# Reading a Protein Surface Through Its Binder: A Metalloprotease PmbA Site

R158 is the residue to look at first. It is an arginine on a strand of the target, a long positive side chain in a site that is otherwise largely greasy. The target is the metalloprotease PmbA from Clostridia, and the sequence here may be only one of its domains.

Target sequence: MVSPLINLVDDGNLADGIATSPVDGEGVPTQRTHLIVKGTLYGYLYNAYTAAKDKVVSTGNGSRGSFKSMPEVGPTNIFIQSGNMKREKLIQDVKDGFYVTSVMGMHTANPISGDFSIGAAGVWIKNGEFVHSVRGVAIAGNILELFGQVDGVADDLRFYGSKGAPTIRISNITVSGS

The binder was a small protein of 63 residues: a first strand, two helices and a loop-rich tail.

Starting design: MKIKRIKFTPEQKKILKEFEKFAEELYQDVYKRSGDEPEAMEEKLLFQILMYGLAGKDPIESN

The two are predicted to dock like this:
Amino acid sequence: MVSPLINLVDDGNLADGIATSPVDGEGVPTQRTHLIVKGTLYGYLYNAYTAAKDKVVSTGNGSRGSFKSMPEVGPTNIFIQSGNMKREKLIQDVKDGFYVTSVMGMHTANPISGDFSIGAAGVWIKNGEFVHSVRGVAIAGNILELFGQVDGVADDLRFYGSKGAPTIRISNITVSGS
Amino acid sequence: MKIKRIKFTPEQKKILKEFEKFAEELYQDVYKRSGDEPEAMEEKLLFQILMYGLAGKDPIESN
């Protein structure tokens, strides 16, 4: 179950978006597609083939795939919408937490379960204040469980190429090591 | 909408390649199990967005 604070959008028409285009790889007009609205699955991305299979219209997310591959669907500018909180306020409300500053690699990964473990560096938070930096901690989780545990979304949307996210606070995450 | 962009260091790009490999494995596994490419793509995208956000984060923003 995804947190009601999460709104996921793909927008092929996003002004100044790196993946903005008037049409997709199949010549279908791109659009703004809402995938998750307030944590509820709202829709999917479609190319012409998958749209026909599901008896809907393409969302303009087709790509020119290889001639022997399955039909391909891909995002344009894909992002989590900003929330209303300042990042500083999200941190101020944390009694005991960990602010991730960098990732250092994937330790384990299970694509069947969605479970993963990554190495990270960051700063411990105590009563809303940064207290000390550490490197080499492990963060373990499951992708859908983590999104279900989001309890804060900031207003600081930033893009990393065509993928965007604001600062997100996640409760009940396992952080181990020192 | 104002678009703020983050660039990755070479070290961050290497880590992101590991994440992209796992994202593709997740996509393929969900598609194999469900036969539903739209669903498989959505799970892949959620993972990618989380990992890209983690890779690009700094301490408290100073700008």
């Amino acid at each position: 179950m995804v947190s009601p604070l999460i709104n996921l959008v793909d927008d092929g028409n996003l002004a100044d978006g790196i993946a903005t285009s008037p049409v997709d790889g199949e010549g279908v007009p791109t659009q703004r597609t809402h995938l998750i609205v307030k944590g509820t699955l709202y829709g999917y991305l479609y190319n012409a083939y998958t749209a026909a299979k599901d008896k809907v219209v393409s969302t303009g997310n087709g790509s020119r795939g290889s001639f022997k591959s399955m039909p391909e669907v891909g995002p344009t500018n894909i992002f989590i919408q900003s929330g209303n909180m300042k990042r500083e306020k999200l941190i101020q409300d944390v009694k005991d937490g960990f602010y991730v500053t960098s990732v250092m690699g994937m330790h384990t990964a299970n694509p069947i379960s969605g479970d993963f473990s990554i190495g990270a560096a960051g700063v411990w938070i105590k009563n809303g204040e940064f207290v000390h930096s550490v490197r080499g901690v492990a963060i373990a989780g499951n992708i859908l469980e983590l999104f279900g545990q989001v309890d804060g979304v900031a207003d600081d949307l930033r893009f990393y190429g065509s993928k965007g996210a604001p600062t997100i606070r996640i409760s009940n995450i396992t952080v181990s090591g020192s | 909408m104002k678009i703020k962009r983050i660039k990755f260091t070479p070290e961050q790009k290497k880590i992101l390649k590991e994440f992209e490999k796992f994202a593709e494995e997740l996509y393929q596994d969900v598609y194999k199990r469900s036969g539903d490419e739209p669903e498989a793509m959505e799970e892949k995208l959620l993972f990618q967005i989380l990992m890209y956000g983690l890779a690009g984060k700094d301490p408290i923003e100073s700008n």

Everything you will hear, structures and outcomes alike, was computed by a structure prediction model, and no experiment has tested any of it.

In the starting model, the binder's first strand paired with the target strand holding R158, F159 and Y160. Helix 1 ran past V103, M106 and P111. Helix 2 lay across a hydrophobic floor that included L8, I78, I80 and F147, with Y44 at its rim. Each mutant was built on the best design so far and compared with it.

## The end of helix 2 and the P111 corner

The first mutant was Y52P + D58K. In the binder, Y52 closed helix 2 and lay against the target's Y160 and K163. D58, in the tail, made only slight contact with R87, Y99 and T101. Against the target, the Y52P + D58K variant was predicted to perform far worse than the best design so far, so the starting design stayed. The model could not place either new residue with confidence, so there were no new contacts to read. One inference is charge: K58 would bring a positive side chain towards the target's R87, where D58 had been negative.

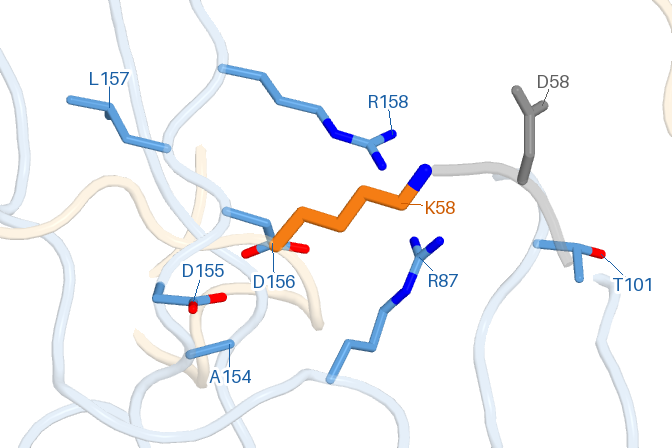
D58K, with the variant laid onto the earlier design's pose, near target residues R87, T101 and R158; the old side chain is gray, the new one orange and the target's residues blue. Throughout, dashed lines are the polar contacts of just the one model drawn; the discussion ignores those that don't recur across predictions.

Next came M1V + L26Y. M1, at the start of the binder, touched L157, and L26 on helix 1 touched P111. Our model suggested that M1V + L26Y did not noticeably affect recognition of the target, and the starting design was kept. V1 lost its steady contact, while Y26 held P111 and added G114, I143 and L144. Nearby, the binder's D29 let go of P111 and I112. The larger tyrosine reached further, but perhaps those gains and losses cancelled out.

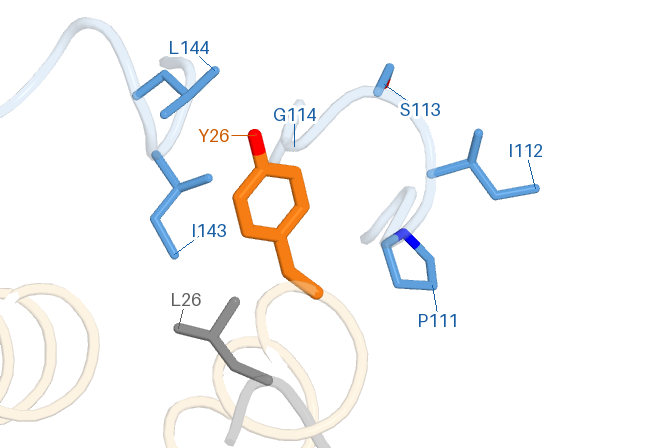
L26Y on the binder, with target residues P111, G114, I143 and L144.

## The strands beneath helix 2

The third mutant, E42Q + I49V, changed two residues of helix 2. E42 sat against Y44 at the rim, and I49 lay on I78 and I80 of the floor. With E42Q + I49V, binding was predicted to come out stronger than for the best design so far, and both mutations were carried forward. Q42 stayed on Y44, and its side chain gained a hydrogen bond to the backbone of L35. V49 touched I78, F79 and I80. A neutral but still polar side chain may have suited the rim, though the two mutations were never separated.

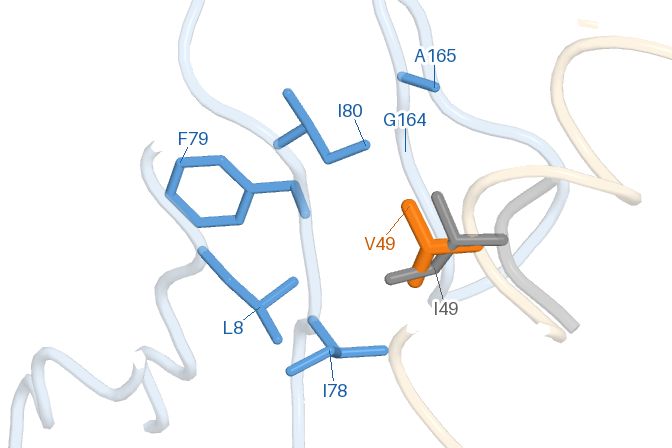
I49V on the binder, with target residues I78, F79 and I80.

I6V + L16V + V49I followed, and it restored isoleucine at position 49. I6, on the first strand, touched R158 and Y160 and paired backbone to backbone with F159. L16, on helix 1, had no steady contact with the target, and V49 lay on I78, F79 and I80. Against the target, the I6V + L16V + V49I variant was predicted to perform better than the best design so far, and it took over that title. V6 kept every contact of I6, and V16 still had none. I49 now touched I78, I80 and A165, while Q42 lost its hydrogen bond to L35. Isoleucine's extra size may have helped fill the floor, but the contacts don't show which of the three mutations mattered.

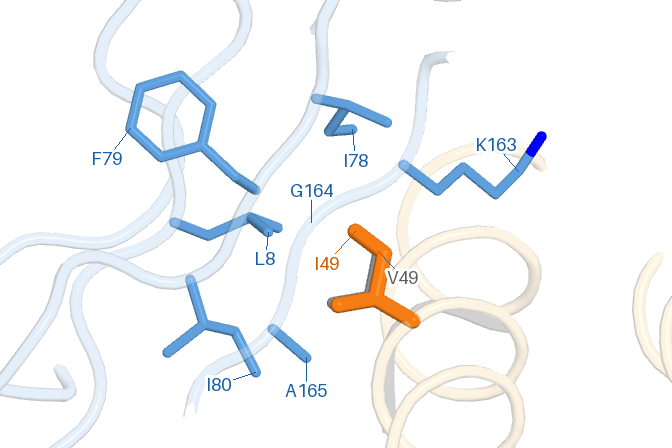
V49I on the binder, with target residues I78, I80 and A165.

## The R158 strand, helix 1 and the hydrophobic floor

Now to the charges, with K4E + R5E + E39K. K4 lay against R158 and paired through its backbone with F159. The side chain of R5 hydrogen-bonded to the backbone of D16, and E39, on helix 2, touched Y44. Our model suggested that K4E + R5E + E39K hinders recognition of the target, so the earlier design remained the best. E4 and K39 kept their predecessors' contacts. E5 lost the hydrogen bond and only grazed I18, F159 and G161. A likely reason is that a negative side chain at position 5 is poorly matched to nearby D16.

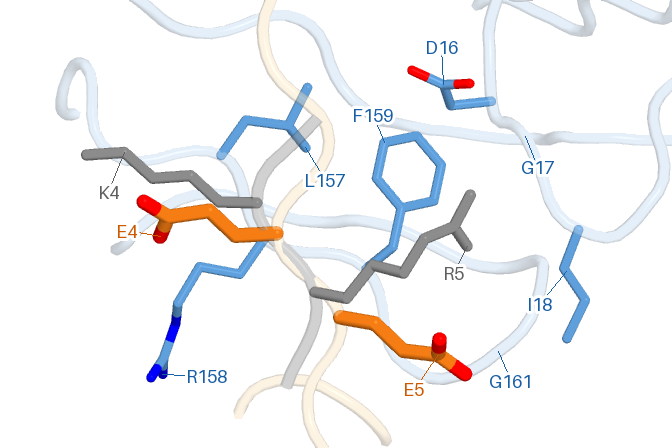
K4E and R5E on the binder, with target residues D16, R158 and F159.

In M1F + L26A + I49T, the three positions were far apart. M1 had no steady contact in the current best, L26 touched I143, and I49 lay on I78, I80 and A165. With M1F + L26A + I49T, binding was predicted to come out weaker than for the best design so far, which was kept. F1 still found nothing steady, and A26 touched P111 and I143. T49 shifted to L8, F79 and I80, and D29 lost both P111 and I112. Threonine's polar hydroxyl may have been a poor match for that greasy floor, though the other two mutations could have contributed.

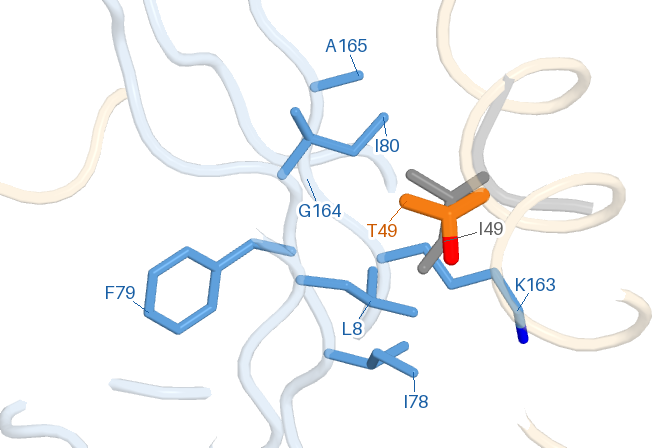
I49T on the binder, with target residues L8, F79, I80 and A165.

I15H + E37N + I49V touched both helices. I15, on helix 1, lay on V103 and M104. E37, on helix 2, touched T50 and V73, and its side chain hydrogen-bonded to the backbone of V73. I49 was on I78, I80 and A165. Against the target, the I15H + E37N + I49V variant was predicted to perform far worse than the best design so far, and none of it was carried forward. H15 kept its neighbours and added a hydrogen bond to the backbone of V103. V49 lost A165, and N37 lost all steady contact. Asparagine is shorter than glutamate, which may explain the loss at position 37, but not how much each mutation cost.

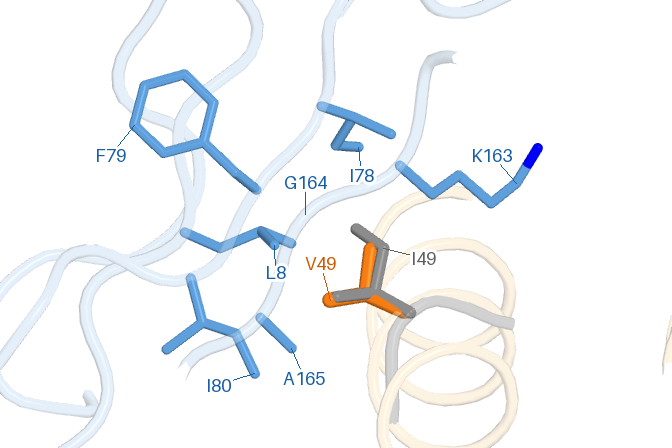
I49V on the binder, with target residues I78, I80 and A165.

K4R + E18F returned to the first strand and helix 1. K4 lay against R158 and paired with F159, while the side chain of E18 hydrogen-bonded to the backbone of M106. Our model suggested that K4R + E18F hinders recognition of the target, and the best design so far was unchanged. R4 kept K4's contacts and added a side-chain hydrogen bond to the backbone of D156. F18 had no steady contact at all. Phenylalanine's side chain cannot hydrogen-bond as glutamate's can, a plausible source of the loss.

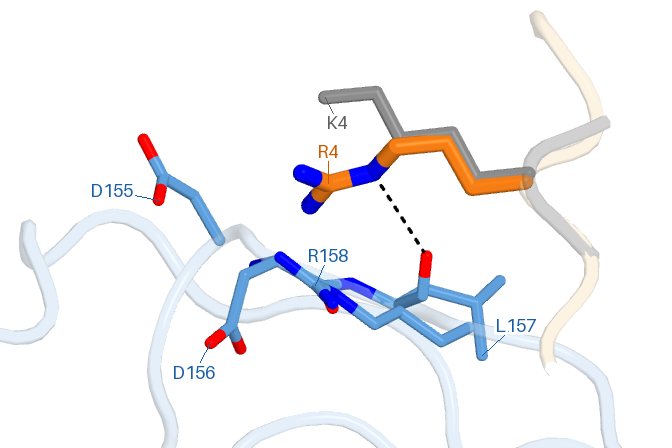
K4R on the binder, with target residues D156 and R158.

In F8R + L46G, F8 followed the first strand and sat on Y160. L46, on helix 2, was buried against L8, I80 and F147. With F8R + L46G, binding was predicted to come out far weaker than for the best design so far, which stayed in place. R8 still touched Y160, but G46 kept only a trace of contact with F147. Glycine has no side chain to fill the space leucine had occupied, so a gap in the floor is the likelier culprit, though F8R was never tested alone.

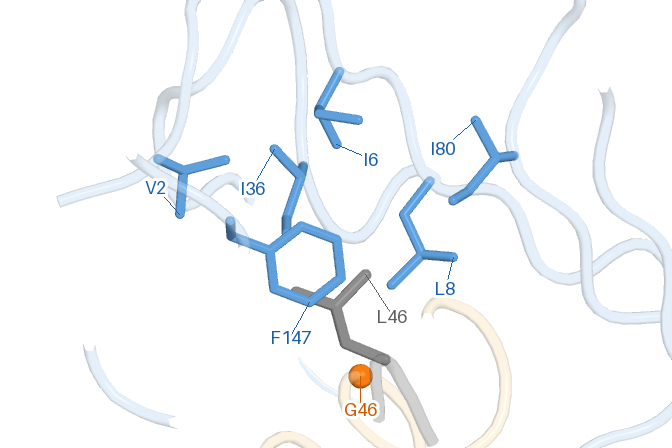
L46G on the binder, with target residues L8, I80 and F147.

## The first strand, F8 and the Y44 rim

R5E + K57E put two negative charges where positive ones had been. R5 held the backbone of D16 through its side chain, and K57, in the tail, only skimmed T101. Against the target, the R5E + K57E variant was predicted to perform worse than the best design so far, and it was set aside. E57 gained a hydrogen bond to Y99 and a salt bridge with R158. E5, however, lost its hydrogen bond and made only slight contact with F159 and G161. The new salt bridge evidently did not compensate in the model, perhaps because of the negative charge placed near D16.

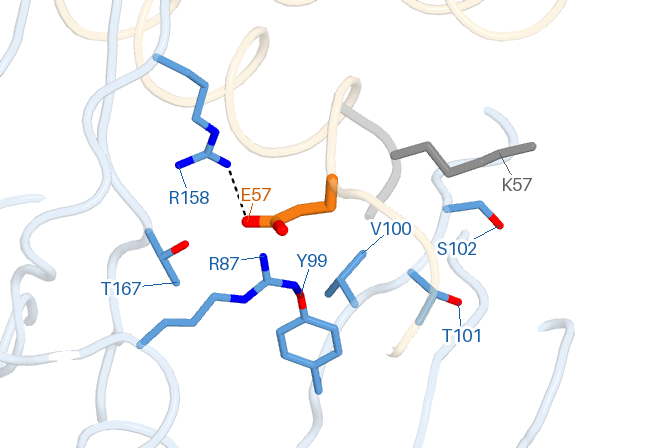
K57E on the binder, with target residues Y99, T101 and R158.

With V6A + E37F, V6 lay on R158 and Y160 and paired with F159. E37 touched T50 and V73 and held the backbone of V73 with its side chain. Our model suggested that V6A + E37F hinders recognition of the target, so neither mutation was kept. A6 held on to the backbone pairing and Y160 but lost R158. F37 touched T50 and M70, without the hydrogen bond to V73. Alanine was probably too small to cover what valine had covered, though E37F may have cost something as well.

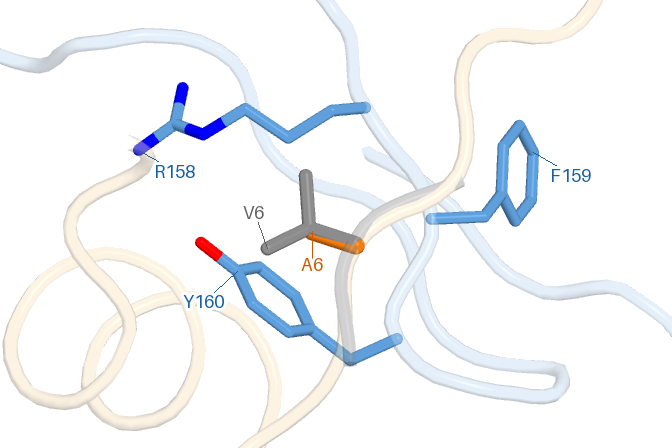
V6A on the binder, with target residues R158, F159 and Y160.

F8I + E25A paired the residue on Y160 with E25, a helix 1 residue resting on P111. With F8I + E25A, binding was predicted to come out weaker than for the best design so far, which carried on. Yet I8 still touched Y160 and A25 still touched P111, so the contacts explain little. Isoleucine does lack the aromatic ring that phenylalanine offered Y160, and that is one possible reason.

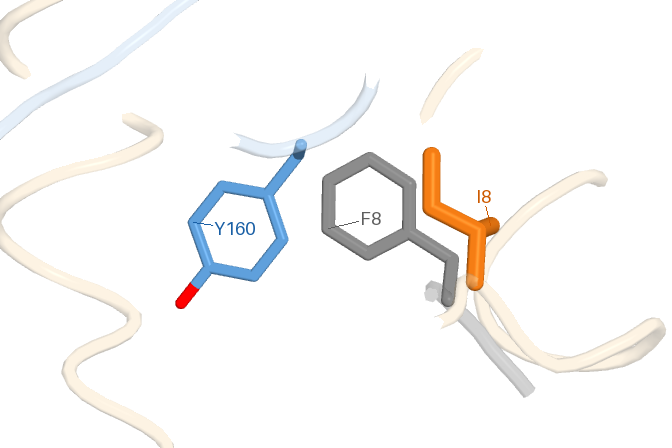
F8I on the binder, with target residue Y160.

K4R + Q42L + F47S spanned the first strand and helix 2. K4 had R158 and F159, Q42 had Y44, and F47 lay on I143. Against the target, the K4R + Q42L + F47S variant was predicted to perform far worse than the best design so far, and it was dropped. R4 kept its old contacts and added D156. L42 touched L35, L41 and Y44, more than Q42 had, and S47 still reached I143. Swapping a large aromatic for a small polar serine was a likely cost, but the three mutations can't be untangled.

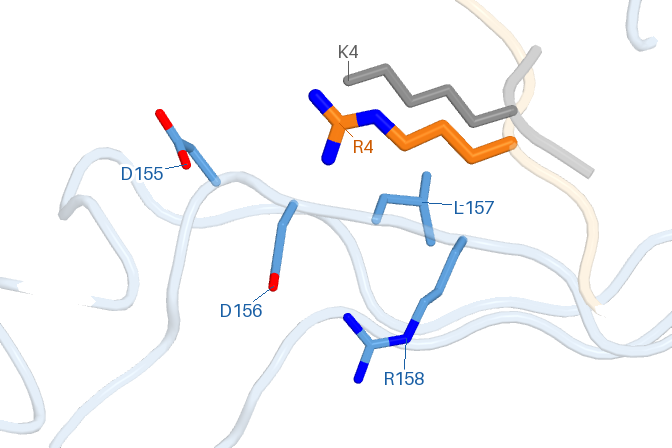
K4R on the binder, with target residues D156 and R158.

## P111, Y160 and the edges of helix 2

D29E + G53P worked at two edges. D29, on helix 1, touched P111 and I112. G53, just after helix 2, made only slight contact with Y160 and A165. Our model suggested that D29E + G53P enhances recognition of the target, and both mutations went into a new best design. E29 kept P111 and I112, and P53 now sat firmly on Y160. Next to it, L54 gained a backbone-to-backbone hydrogen bond with V103, while I15 lost V103 and M104. Proline simply has more side chain than glycine to set against Y160, which may have helped, though D29E came with it.

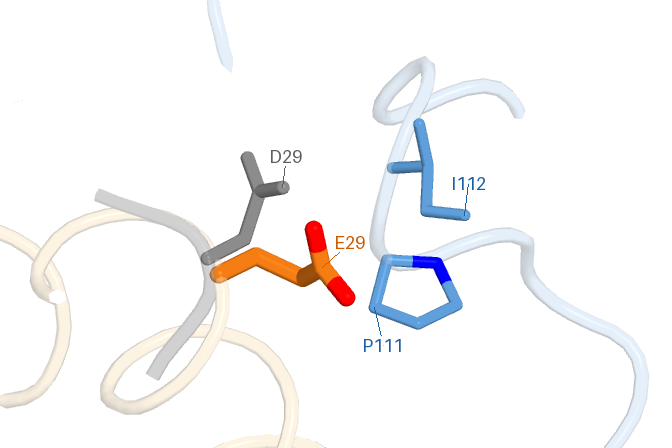
D29E on the binder, with target residues P111 and I112.

In F8Y + Q42L + P53M, F8 and P53 both lay on Y160, and Q42 was on Y44. With F8Y + Q42L + P53M, binding was predicted to come out far weaker than for the best design so far, which was retained. Y8 stayed on Y160, and M53 touched Y160 and I168. L42 moved to I36 and lost Y44, a contact that E39 lost too. Losing the polar side chain at position 42 may have hurt, but all three mutations were in play.

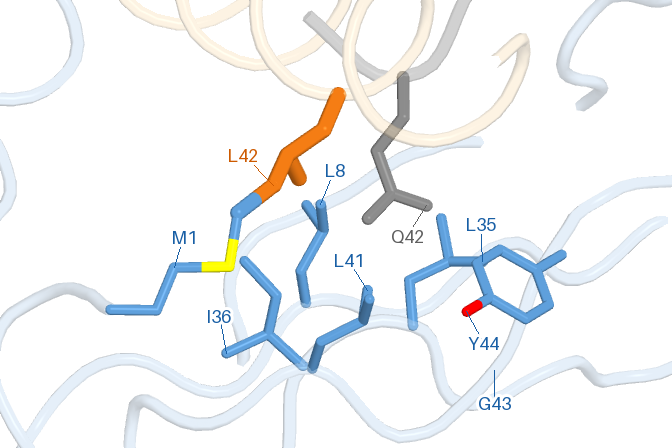
Q42L on the binder, with target residues I36 and Y44.

K4E + E18D + L45F came next. K4 now kept only its backbone pairing with F159, the side chain of E18 held the backbone of M106, and L45 lay on P75 and I78. Against the target, the K4E + E18D + L45F variant was predicted to perform far worse than the best design so far, and it went no further. E4 kept the pairing and touched R158. F45 held P75 and I78 and added the target's own L45 and G74. D18 only grazed G105 and M106, and L54 lost its backbone hydrogen bond with V103. Aspartate is shorter than glutamate, so it may have failed to reach M106.

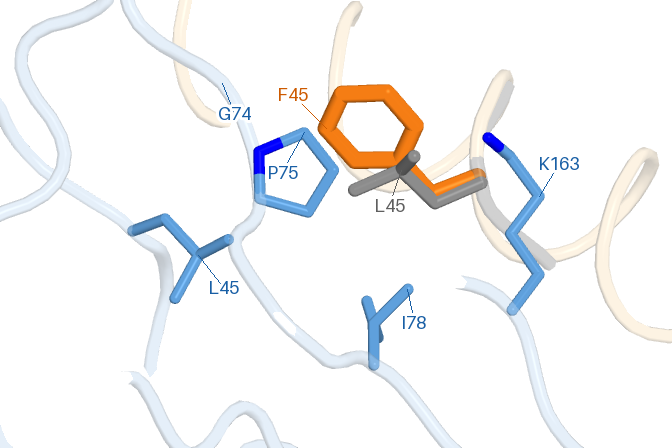
L45F on the binder, with target residues L45, G74, P75 and I78.

E29N + M41F again changed one residue on each helix. E29 touched P111 and I112, while M41 was only loosely near V73 and P75. Our model suggested that E29N + M41F strongly hinders recognition of the target, and the design from D29E + G53P stood. Neither new residue was placed with confidence, so contacts can't explain the drop. Asparagine lacks the negative charge that aspartate and glutamate shared at position 29, which is at most a clue.

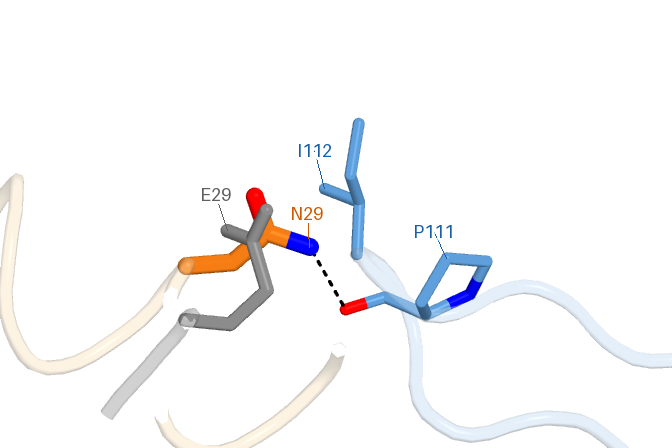
E29N on the binder, with target residues P111 and I112.

That left the D29E + G53P design as the overall best, predicted to bind far better than the start. It differed from the start by I6V, L16V, D29E, E42Q and G53P.

Final design: MKIKRVKFTPEQKKIVKEFEKFAEELYQEVYKRSGDEPEAMQEKLLFQILMYPLAGKDPIESN

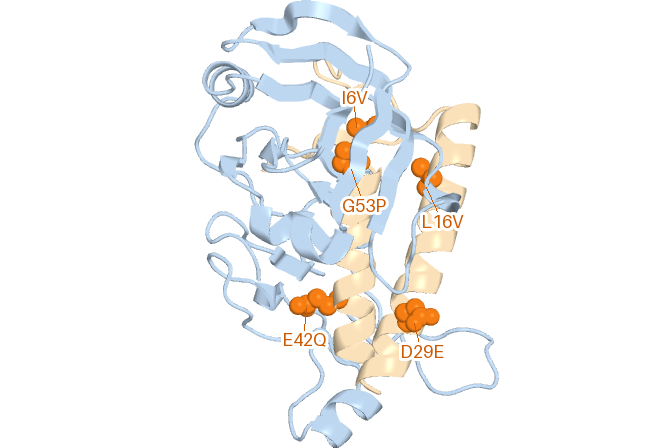
The whole final complex, with the target pale blue, the binder pale orange and the side chains that differ from the start shown as orange spheres.

## What this target wants from a binder

The predictions favored a greasy helix 2 above the target's floor. L46 and I49 did best as sizeable hydrophobic residues, and glycine or threonine there came with losses. Valine at 49 appeared in one better and one far worse mutant, so its own effect is open. F47 seemed to need its bulk over M106 and I143. At the rim, position 42 favored a polar, neutral glutamine beside Y44; both mutants with leucine fell far behind, always in company.

Along the R158 strand, the predictions favored a compact branched residue at 6, with alanine seemingly too small, and a positive R5 near D16. Both mutants with R5E came out worse. K4 tolerated no tested swap, though none was tested alone. F8 is best left as phenylalanine against Y160, and P53 adds cover there.

On helix 1, E18 appears to need both its length and its hydrogen-bonding ability to hold M106, and a negative residue at 29 looks safest beside P111 and I112. In the tail, D58 sits well opposite R87, where a positive charge is best avoided. More contacts did not always mean a better prediction, so weigh what each side chain is, as well as what it touches.